# Mutational review of an antibody Fv against a bacterial blue copper domain

The target was a bacterial protein containing a blue (type 1) copper domain, and the sequence used may cover only one domain of it.

Target sequence: MTVRAGTTVTWTNHDEEPHTVAASDGSFHSPGMGTGATFSHLFPATGTFDYVCSIHPMMHGTVVVTS

Starting Fv: VH: EVQLVQSGPEVKKPGASIKVSCRASGYTFTRHGITWVRQAPGQGLEWMGWINIFFGVTNSAQKFQGRVTMTTDTSTSTAYMEVRSLRSDDTAVYYCAREYWGSGSEDNEEYWGQGTLVTVSS VL: DIVMTQSPLSLPVTLGQPASISCRSSRGLKKFFDNIGLNWFQQRPGQSPRRLIHNVSNRASGVPDRFSGSGSRTDFTLKISRVEAEDVGVYYCMQSRYKSSTFGQGTKVEIK

Computed backbone of the complex, before any changes:
């Protein structure tokens, strides 16, 4: 997904299984997220930010932050 | 050149433990997870578990019920998988594999170790 | 654990003909992070396994385009459009969508 700098991104778990949203560089990490839980992170600077579910193999995504 | 080199074959008695090593080279060890898979003689593949090295999180198949431990030594870029309370039906070739995706990695390829034959016999 | 069921378990094929392998999961594989977590592996005789397909339909690097994957939720298919001699081996589906991954039983592909 692509957003502008200063955007807050919100993840919502619509799944029955718990998940996390964790930056691969360690810059943010959600608590465990049950069904309907949300996690938000403000992206102040431009860059490419990979994130994973830290508890499920091969679950990853990317936030691209532009000016 | 990414390589995963596993420890050599071993023969164990029932009730013993085995610790298989998987030495990784050619990439940043912490950027990719490691999966452990085994294959009994003449049988299919069986997923044993997985470790996310950066976060230090592991998951293992329910059938092993806490008798499998997966660890790493980042100073030697080596992953370990220990199976305790061995039974004859734990006789198998044990594989490690690097997950194809890694954060910040330019190499999105899966690599497998050569396998380690563990024979459990009384 | 999620059970993955492959059909057929043995698949004799004629060179140059298509082949199709089915995989059914005991629980629907719902998308999360754009990932359904359905994978296909090949194991040639005497070799370590290798991944052919990840996330239902994405070929791994170096995998010929005669291999294709499709499906959703509980029903998935691997197709080989024209079988070659090097395609002999055992093929496994594997779900990695949930906390514990599981392989199917395997499908042995042989040239008849």
């Amino acid at each position: 997904m692509t957003v502008r700098a200063g955007t807050t991104v919100t993840w919502t778990n619509h799944d029955e299984e718990p998940h996390t949203v964790a930056a691969s560089d360690g810059s943010f990490h959600s608590p465990g997220m049950g069904t309907g839980a949300t996690f938000s992170h403000l992206f102040p600077a431009t860059g490419t930010f990979d994130y994973v579910c830290s508890i499920h193999p091969m679950m990853h995504g990317t936030v691209v932050v532009t000016s | 050149e990414v390589q995963l080199v596993q420890s050599g074959p071993e023969v164990k008695k029932p009730g013993a433990s085995i610790k298989v090593s998987c030495r990784a080279s050619g990439y940043t060890f912490t950027r990719h997870g490691i999966t452990w898979v085994r294959q009994a003689p003449g049988q299919g593949l069986e997923w044993m578990g997985w470790i996310n090295i950066f976060f230090g999180v592991t998951n293992s198949a329910q059938k092993f019920q806490g008798r499998v431990t997966m660890t790493t030594d980042t100073s030697t870029s080596t992953a370990y998988m220990e199976v305790r309370s061995l039974r004859s039906d734990d006789t198998a070739v044990y594989y490690c594999a690097r997950e194809y995706w890694g954060s910040g990695s330019e190499d999105n390829e899966e690599y497998w170790g050569q396998g380690t034959l563990v024979t459990v016999s009384s | 654990d999620i059970v993955m069921t492959q059909s057929p378990l043995s698949l004799p094929v004629t060179l140059g003909q298509p082949a199709s392998i089915s995989c059914r999961s005991s629980r629907g594989l719902k998308k999360f992070f754009d990932n359904i977590g359905l994978n296909w592996f090949q194991q040639r005789p005497g070799q370590s396994p290798r991944r052919l397909i990840h996330n239902v339909s994405n070929r791994a690097s170096g995998v010929p385009d005669r291999f294709s994957g499709s499906g959703s939720r509980t029903d998935f298919t691997l197709k080989i459009s024209r079988v070659e001699a090097e395609d002999v081996g055992v093929y496994y589906c594997m779900q990695s969508r949930y906390k514990s991954s599981t392989f199917g039983q395997g499908t042995k592909v042989e040239i008849k």

The site combined a largely hydrophobic loop, Ser54 to Met59, with strand residues around Val52 and His60 and an acidic edge at Asp15 and Glu17. Binder residues are always marked heavy or light, and unmarked residues belong to the target. Numbering runs sequentially along each chain and follows no antibody scheme.

All structures and binding effects here came from computation, and none was measured. Each design was made from the baseline, the best design up to that point, and compared with it.

Design 1. Heavy S103N + light F32L was predicted to weaken binding. Heavy Ser103 had rested against Ser24, and light Phe32 against His19 and Met59. The mutant could not be placed reliably. Leucine may have covered that patch less well than a flat ring, but either mutation could have been responsible, and neither was kept.

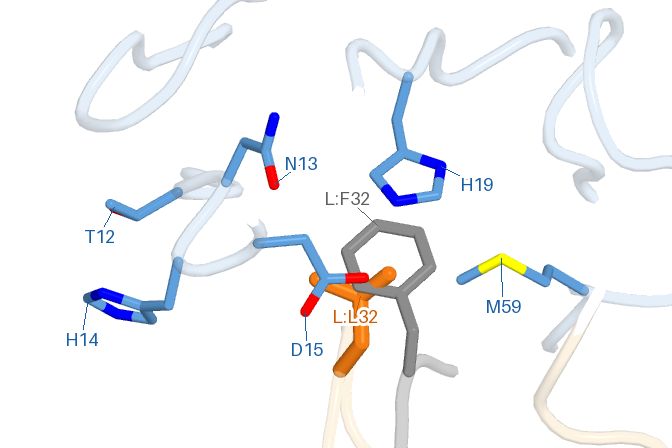
Light F32L near target Asp15, His19 and Met59, with the old side chain gray, the new one orange and target residues blue. These views use one predicted model apiece and draw its polar contacts as dashes; only those that persist from model to model count as bonds in the text.

Design 2. With heavy V57I + light F33D, predicted binding got worse. Heavy Val57 had only grazed Ser54, whereas light Phe33 had nestled among Val21, Tyr51, Val52, Cys53, Met59 and His60. No dependable complex emerged. A carboxylate would likely be costly to bury in that mostly nonpolar pocket, though it was not tested alone. The baseline stayed.

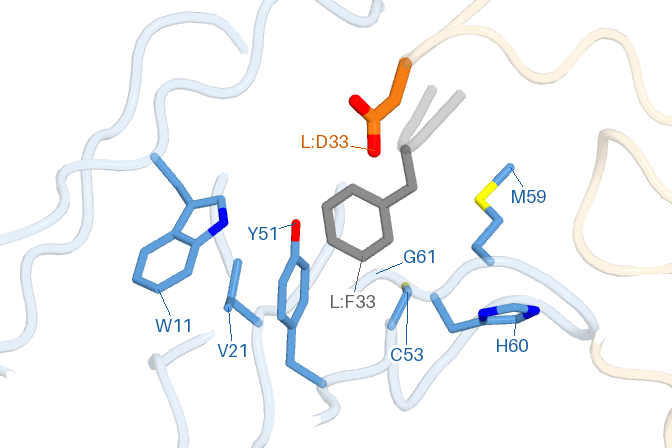
Light F33D among target Trp11, Val21, Tyr51, Cys53, Met59 and His60.

Design 3. With heavy V57I + heavy E109L, the Fv was expected to grip the target less well. Again the binding mode was uncertain. Heavy Val57 had been marginal and heavy Glu109 had made no lasting contact, so the contacts offered no explanation. Sharing heavy V57I with design 2 made that mutation a suspect, without proof. Both were dropped.

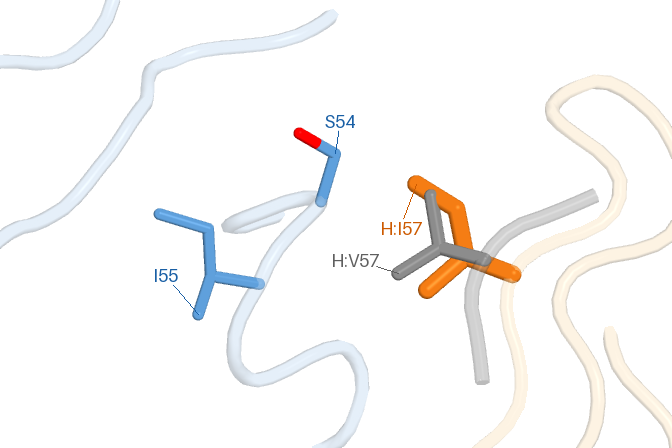
Heavy V57I beside target Ser54 and Ile55.

Design 4. Light N35H + light R97F was predicted to leave binding about unchanged. Light His35 kept the asparagine's hydrogen bond to the Met58 backbone and added contact with Met58 and Met59. Light Phe97 gave up the arginine's salt bridge to Asp15, lying instead across Asp15, Glu17, His19 and Met59, while its backbone bonded to His56. Light Arg27 also lost its salt bridge to Glu17. New packing may have offset lost charge pairing, and the baseline was retained.

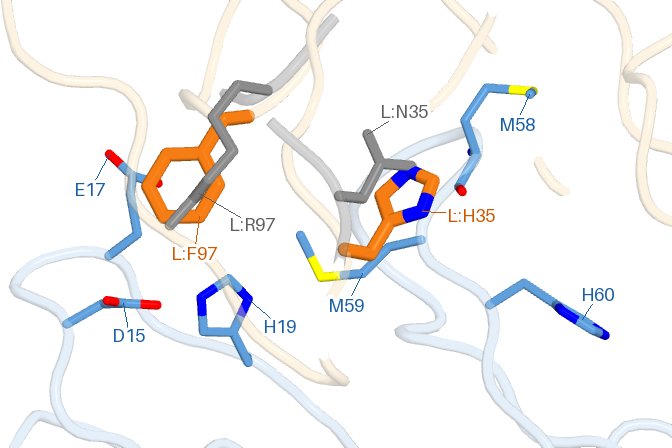
Light R97F and light N35H with target Asp15, Glu17, His19, Met58 and Met59.

Design 5. For heavy N59M + heavy S103Y + heavy E109R + light S101P, predicted binding got much better. Heavy Met59 traded a hydrogen bond to the Ile55 backbone for packing against His56 and Pro57. Heavy Tyr103 reached Val52, where the serine had met Ser24. Light Pro101 settled against Pro57, which its predecessor had only brushed, and heavy Arg109 stayed clear of the target. Heavy Tyr100 gained His60 and light Met94 gained Met58, although light Arg27 lost Glu17. Better coverage of nonpolar surface was a plausible cause, but no single mutation could be credited. All four entered the baseline.

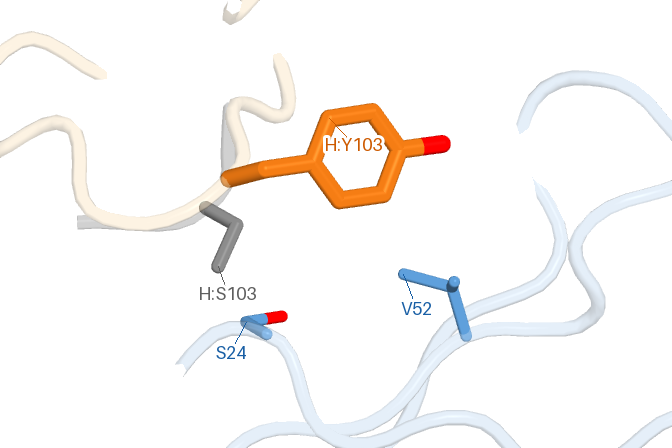
Heavy S103Y with target Ser24 and Val52, the old binder laid onto the new pose.

Design 6. With heavy N52D + light N35T, the modelled grip was much worse. Heavy Asn52 had hydrogen-bonded to the Ser54 backbone, and the aspartate lost that contact, perhaps because it lacks the amide's donor group. Light Thr35 engaged Met59 and the His60 backbone more than the asparagine had. However, heavy Trp50 left His56, heavy Met59 left Pro57 and light Met94 left Met58, suggesting a looser hold on the whole loop. The pair was discarded.

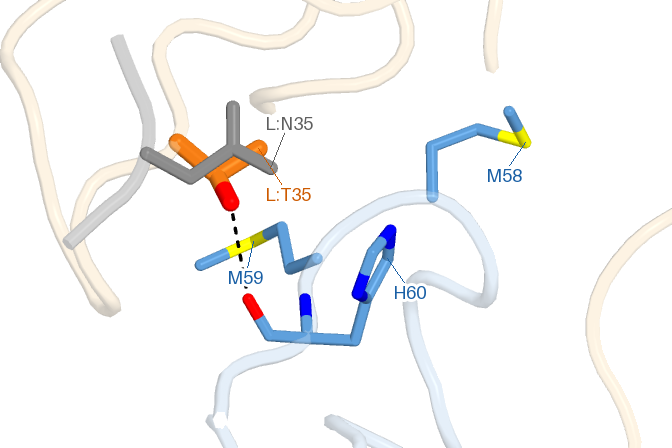
Light N35T near target Met58, Met59 and His60.

Design 7. Heavy V57Y + light R27I was predicted to strengthen binding. Heavy Val57 had touched Ile55, and the larger tyrosine spanned both Ser54 and Ile55. Heavy Tyr100 also picked up Met58. Light residue 27 had no persistent contact before or after, so the ring's wider reach was the likelier explanation, though it was not isolated. Both mutations were carried forward.

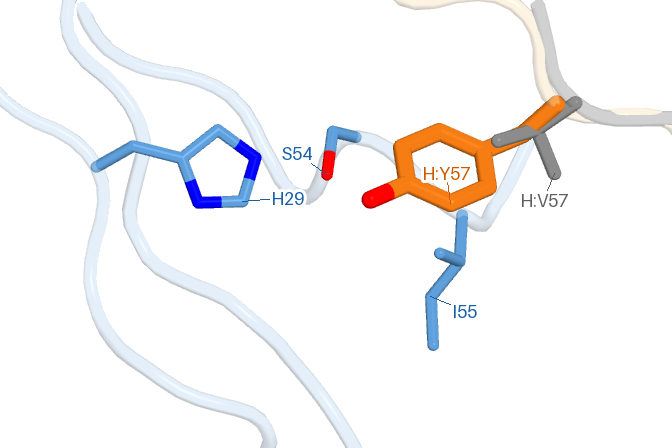
Heavy V57Y with target His29, Ser54 and Ile55.

Design 8. For heavy Y103D + light Y98F, computed binding got worse. Heavy Asp103 lost the tyrosine's contact with Val52, and light Phe98 lost a faint touch on Asp15 and Glu17. Heavy Tyr100 released Met58, despite new contacts elsewhere with Pro57, Met58 and Ser24. A short, charged side chain was probably a poor cover for Val52. The baseline stood.

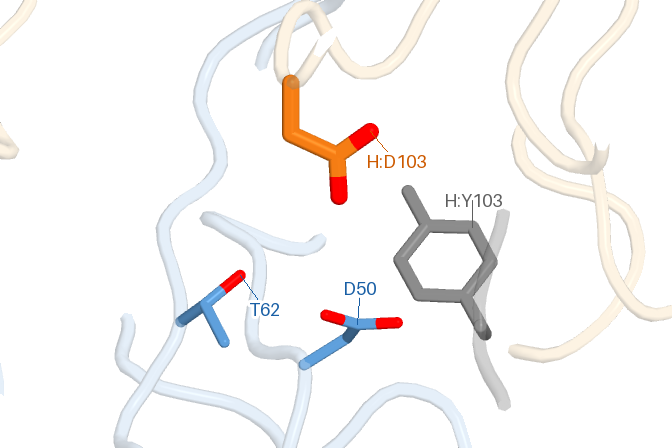
Heavy Y103D with target Asp50 and Thr62, the old binder laid onto the new pose.

Design 9. With heavy F55L + heavy Y103F, the Fv was predicted to hold the target far less well. Heavy Phe55 had covered Ala22, His29 and Ser54, but leucine only skimmed Ser54. Heavy Phe103 kept Val52 and added Ser54. Heavy Trp101 gained contacts, while heavy Glu99 lost its hold on Met58 and heavy Trp50 left His56. Losing the ring at heavy 55 looked the more damaging change, although the missing tyrosine hydroxyl could also have mattered. Neither was kept.

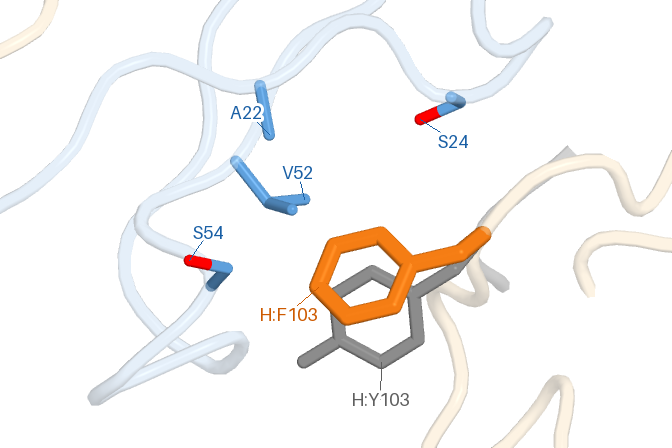
Heavy Y103F with target Ala22, Ser24, Val52 and Ser54, the old binder laid onto the new pose.

Design 10. Heavy Y103G + light F33V + light D34E + light P101H was predicted to weaken binding greatly. No trustworthy pose was found. The mutations removed the heavy Tyr103 ring from Val52, shrank light Phe33 in its pocket, which by now included Trp11, and replaced light Pro101 at Pro57. Light Asp34 had been only just in reach of Met1. So much lost packing could explain the result, and the set was rejected.

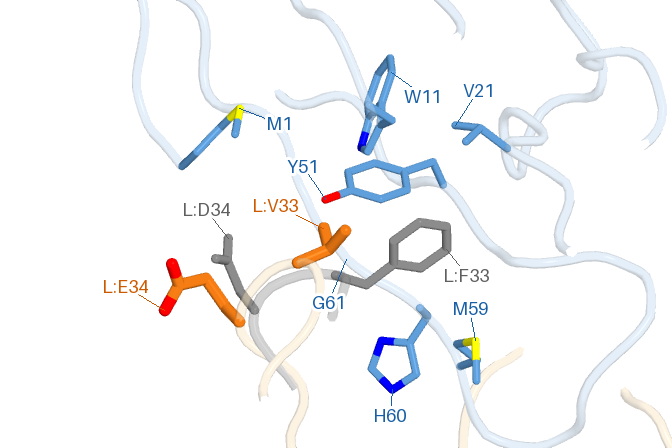
Light F33V and light D34E near target Met1, Trp11, Val21, Tyr51 and Met59, the variant laid onto the earlier design's pose.

Design 11. With heavy G56R + light S100P, predicted binding got better. Neither position made steady contact with the target, before or after. Elsewhere, heavy Tyr103 gained packing and a backbone hydrogen bond at Ala23, and light Asp34 bonded to the Met1 backbone, while heavy Tyr57 lost Ser54. The effect was presumably indirect, perhaps through loop shape, since proline restricts a backbone and glycine frees it. This became the baseline.

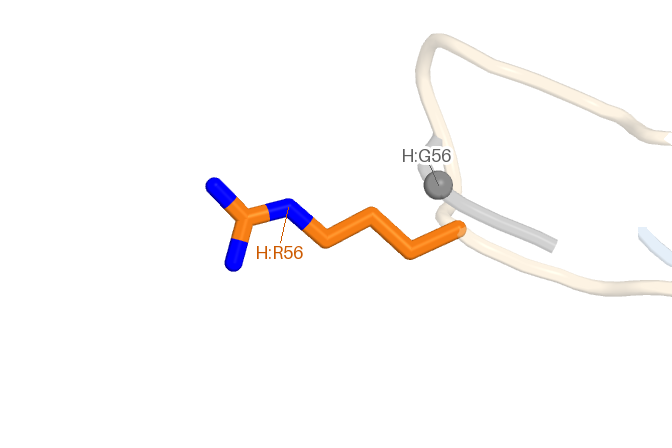
Heavy G56R, with no target residue close enough to be drawn.

Design 12. With heavy E99L + heavy Y100L, the expected grip was far weaker. Heavy Glu99 had lain against Pro57 and Met58 and hydrogen-bonded to the Met58 backbone. Heavy Tyr100 had contacted Met58 and His60, with a hydrogen bond to the latter. Leucine side chains can form neither bond, which may be why no reliable complex was obtained. Both were dropped.

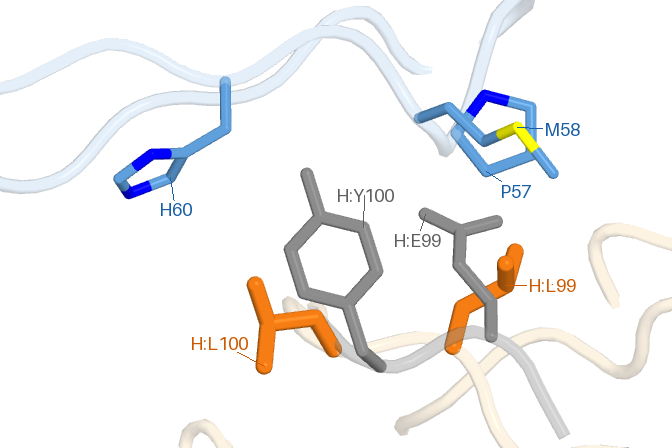
Heavy E99L and heavy Y100L with target Pro57, Met58 and His60.

Design 13. Heavy Y103S + light R97K was predicted to weaken binding sharply. Heavy Tyr103 had bridged Ala23, Ser24 and Val52, whereas serine hardly reached Ser24. Light Lys97 preserved the Asp15 salt bridge and added Met59. Despite some gains elsewhere, heavy Tyr100 lost His60 and heavy Glu99 lost its packing with Met58. With the charge pair intact, suspicion fell mainly on the missing tyrosine. The baseline was unchanged.

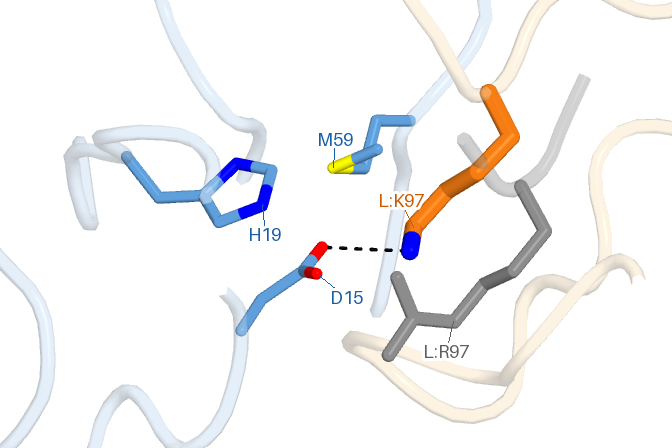
Light R97K with target Asp15, His19 and Met59.

Design 14. For heavy M59L + light S96V, modelled binding got much worse. Heavy Leu59 kept Pro57 but lost the methionine's contact with His56. Light Val96 still met Met58 and added a hydrogen bond from its backbone to His56. The heavy CDR3 backbone gained bonds to Ser24, but heavy Tyr100 lost both Met58 and His60. The branched replacements may have fitted this loop poorly and displaced their neighbors. Neither was adopted.

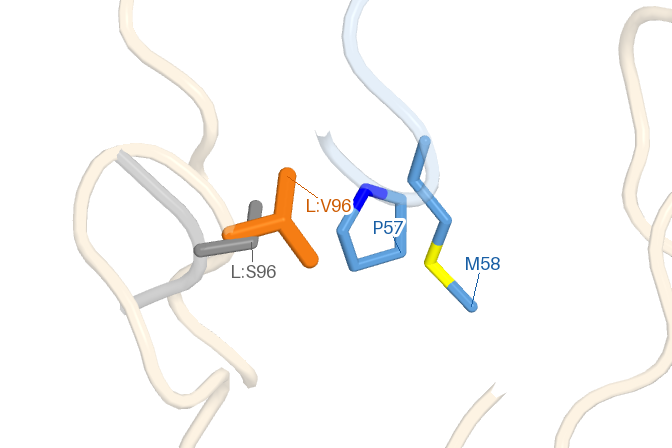
Light S96V beside target Pro57 and Met58.

Design 15. With heavy Y57P + light F32Y + light S96H + light K99S, the predicted grip was much poorer. The Fv bound in a different pose. Light Tyr32 extended beyond His19 and Met59 into much of the pocket that light Phe33 had occupied, bonding to the backbones of Thr20, Val52 and Cys53. Light His96 went from packing against Met58 to bonding with its backbone and touching His60. Heavy Pro57 lost Ile55, and light Ser99 lost the backbone-mediated bond to Glu17. One richly connected residue evidently did not compensate for the rearrangement, and the baseline held.

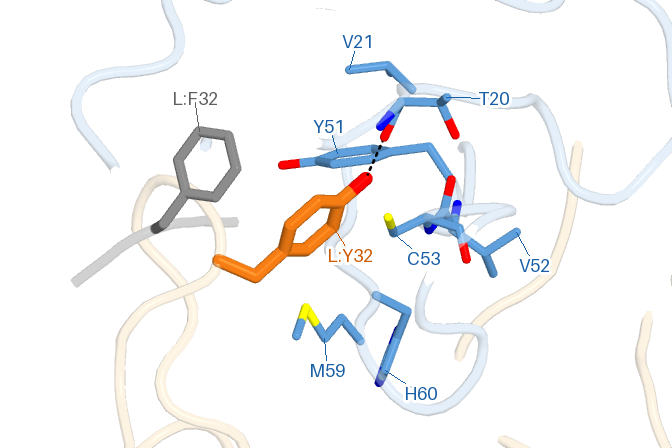
Light F32Y among target Thr20, Tyr51, Val52, Cys53, Met59 and His60.

Design 16. Heavy N52D + heavy Y103R + light R97P + light K99R was predicted to weaken binding severely. These positions had held the Ser54 backbone, the Ala23 and Val52 patch, Asp15 and Glu17, respectively. The mutant had no well-defined placement. Proline cannot form the Asp15 salt bridge, and heavy N52D had already accompanied a large loss, but the causes could not be separated. None was retained.

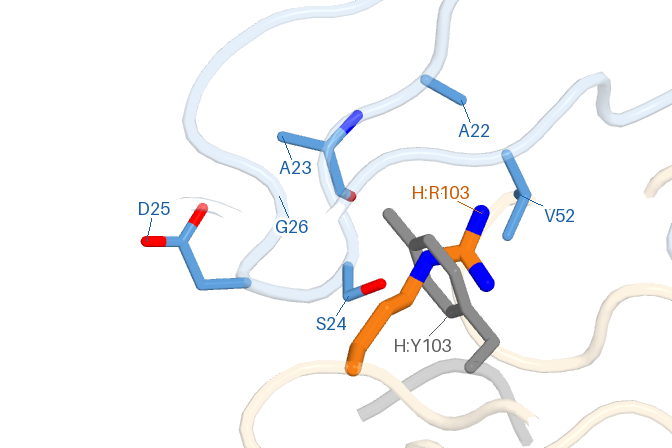
Heavy Y103R near target Ala22, Ala23, Ser24, Asp25 and Val52.

Design 17. For heavy Y57R + heavy Y103V, computed binding got far worse. Heavy Arg57 still lay against Ile55. Heavy Val103 kept only Ser24, losing Val52 and the contact and hydrogen bond at Ala23, although heavy Trp101 took up Val52. Valine was probably too short, suggesting that hydrophobicity alone was insufficient here. The baseline remained.

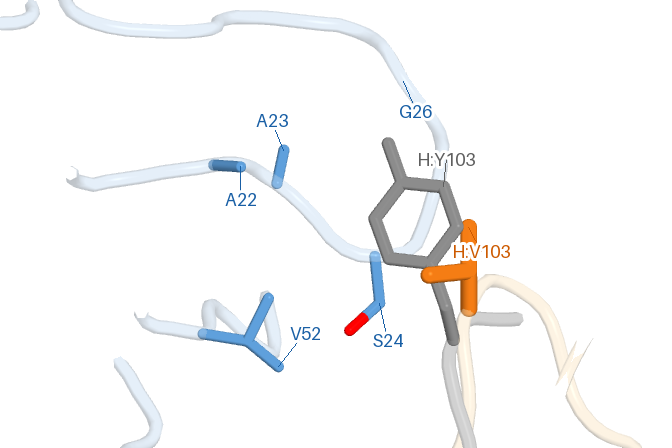
Heavy Y103V near target Ala22, Ala23, Ser24 and Val52.

Design 18. With heavy F55Y + heavy Y57R + heavy E99D + light D34F, the Fv was expected to grip far less well. The pose shifted. Heavy Tyr55 left Ala22 and His29 for Val52 and Pro57, keeping Ser54. Heavy Arg57 added Pro57 and a bond to the Ile55 backbone. Light Phe34 exchanged the Met1 hydrogen bond for packing against Met1, Val9 and Trp11. Heavy Asp99, one methylene shorter than glutamate, lost Pro57 and Met58, while heavy Tyr100 lost Met58 and heavy Tyr103 its Ala23 bond. Peripheral gains apparently could not replace these central contacts, and the set was rejected.

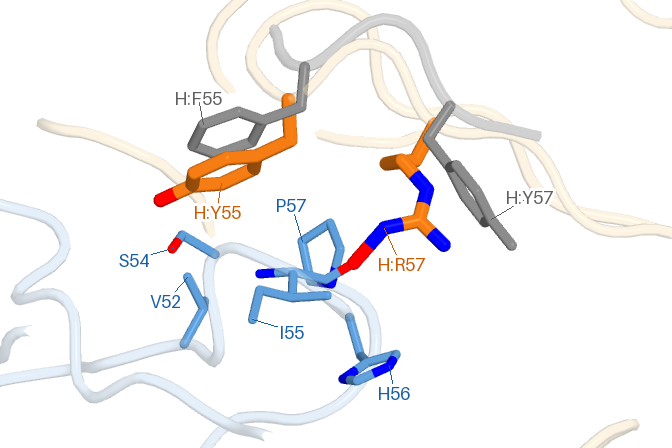
Heavy F55Y and heavy Y57R with target Val52, Ser54, Ile55, His56 and Pro57, the old binder laid onto the new pose.

Design 11 was the best overall, with a confidently modelled interface and far better predicted binding than the start. It carried heavy G56R + V57Y + N59M + S103Y + E109R and light R27I + S100P + S101P.

Final Fv: VH: EVQLVQSGPEVKKPGASIKVSCRASGYTFTRHGITWVRQAPGQGLEWMGWINIFFRYTMSAQKFQGRVTMTTDTSTSTAYMEVRSLRSDDTAVYYCAREYWGYGSEDNREYWGQGTLVTVSS VL: DIVMTQSPLSLPVTLGQPASISCRSSIGLKKFFDNIGLNWFQQRPGQSPRRLIHNVSNRASGVPDRFSGSGSRTDFTLKISRVEAEDVGVYYCMQSRYKPPTFGQGTKVEIK

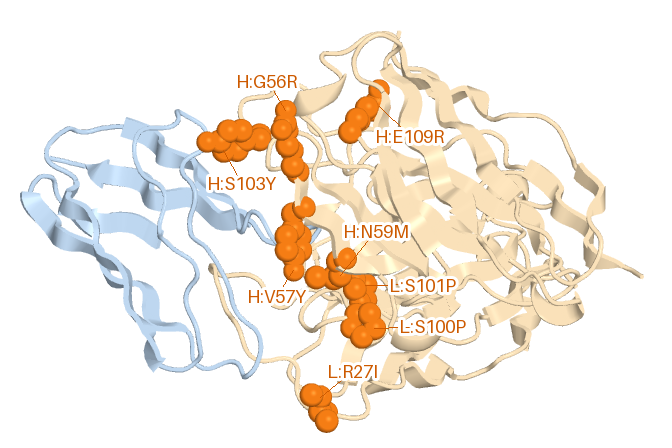
The final complex, with the target pale blue, the binder pale orange and side chains that differ from the start as orange spheres.

The predictions favored a binder that enclosed the target's Ile55 to Met58 stretch with nonpolar side chains, supplied by heavy Trp50, Tyr57 and Met59 and light Met94. Aromatic rings suited the surrounding surface: light Phe33 in the Val21 and Tyr51 pocket, light Phe32 on His19 and Met59, heavy Phe55 on Ala22 and His29, heavy Tyr100 and Trp101 at His60, and heavy Tyr103 across Ala23 and Val52. The favored polar partners were an amide at heavy 52 for the Ser54 backbone and a full-length glutamate at heavy 99 for the Met58 backbone. Light Arg97 paired with Asp15, though a design with phenylalanine there fared about as well as its baseline.

The predictions argued against shrinking those rings, placing carboxylates against nonpolar patches, or gaining new contacts at the expense of the hold on Met58 and His60. Every design combined mutations, so these preferences for individual positions remained inferences.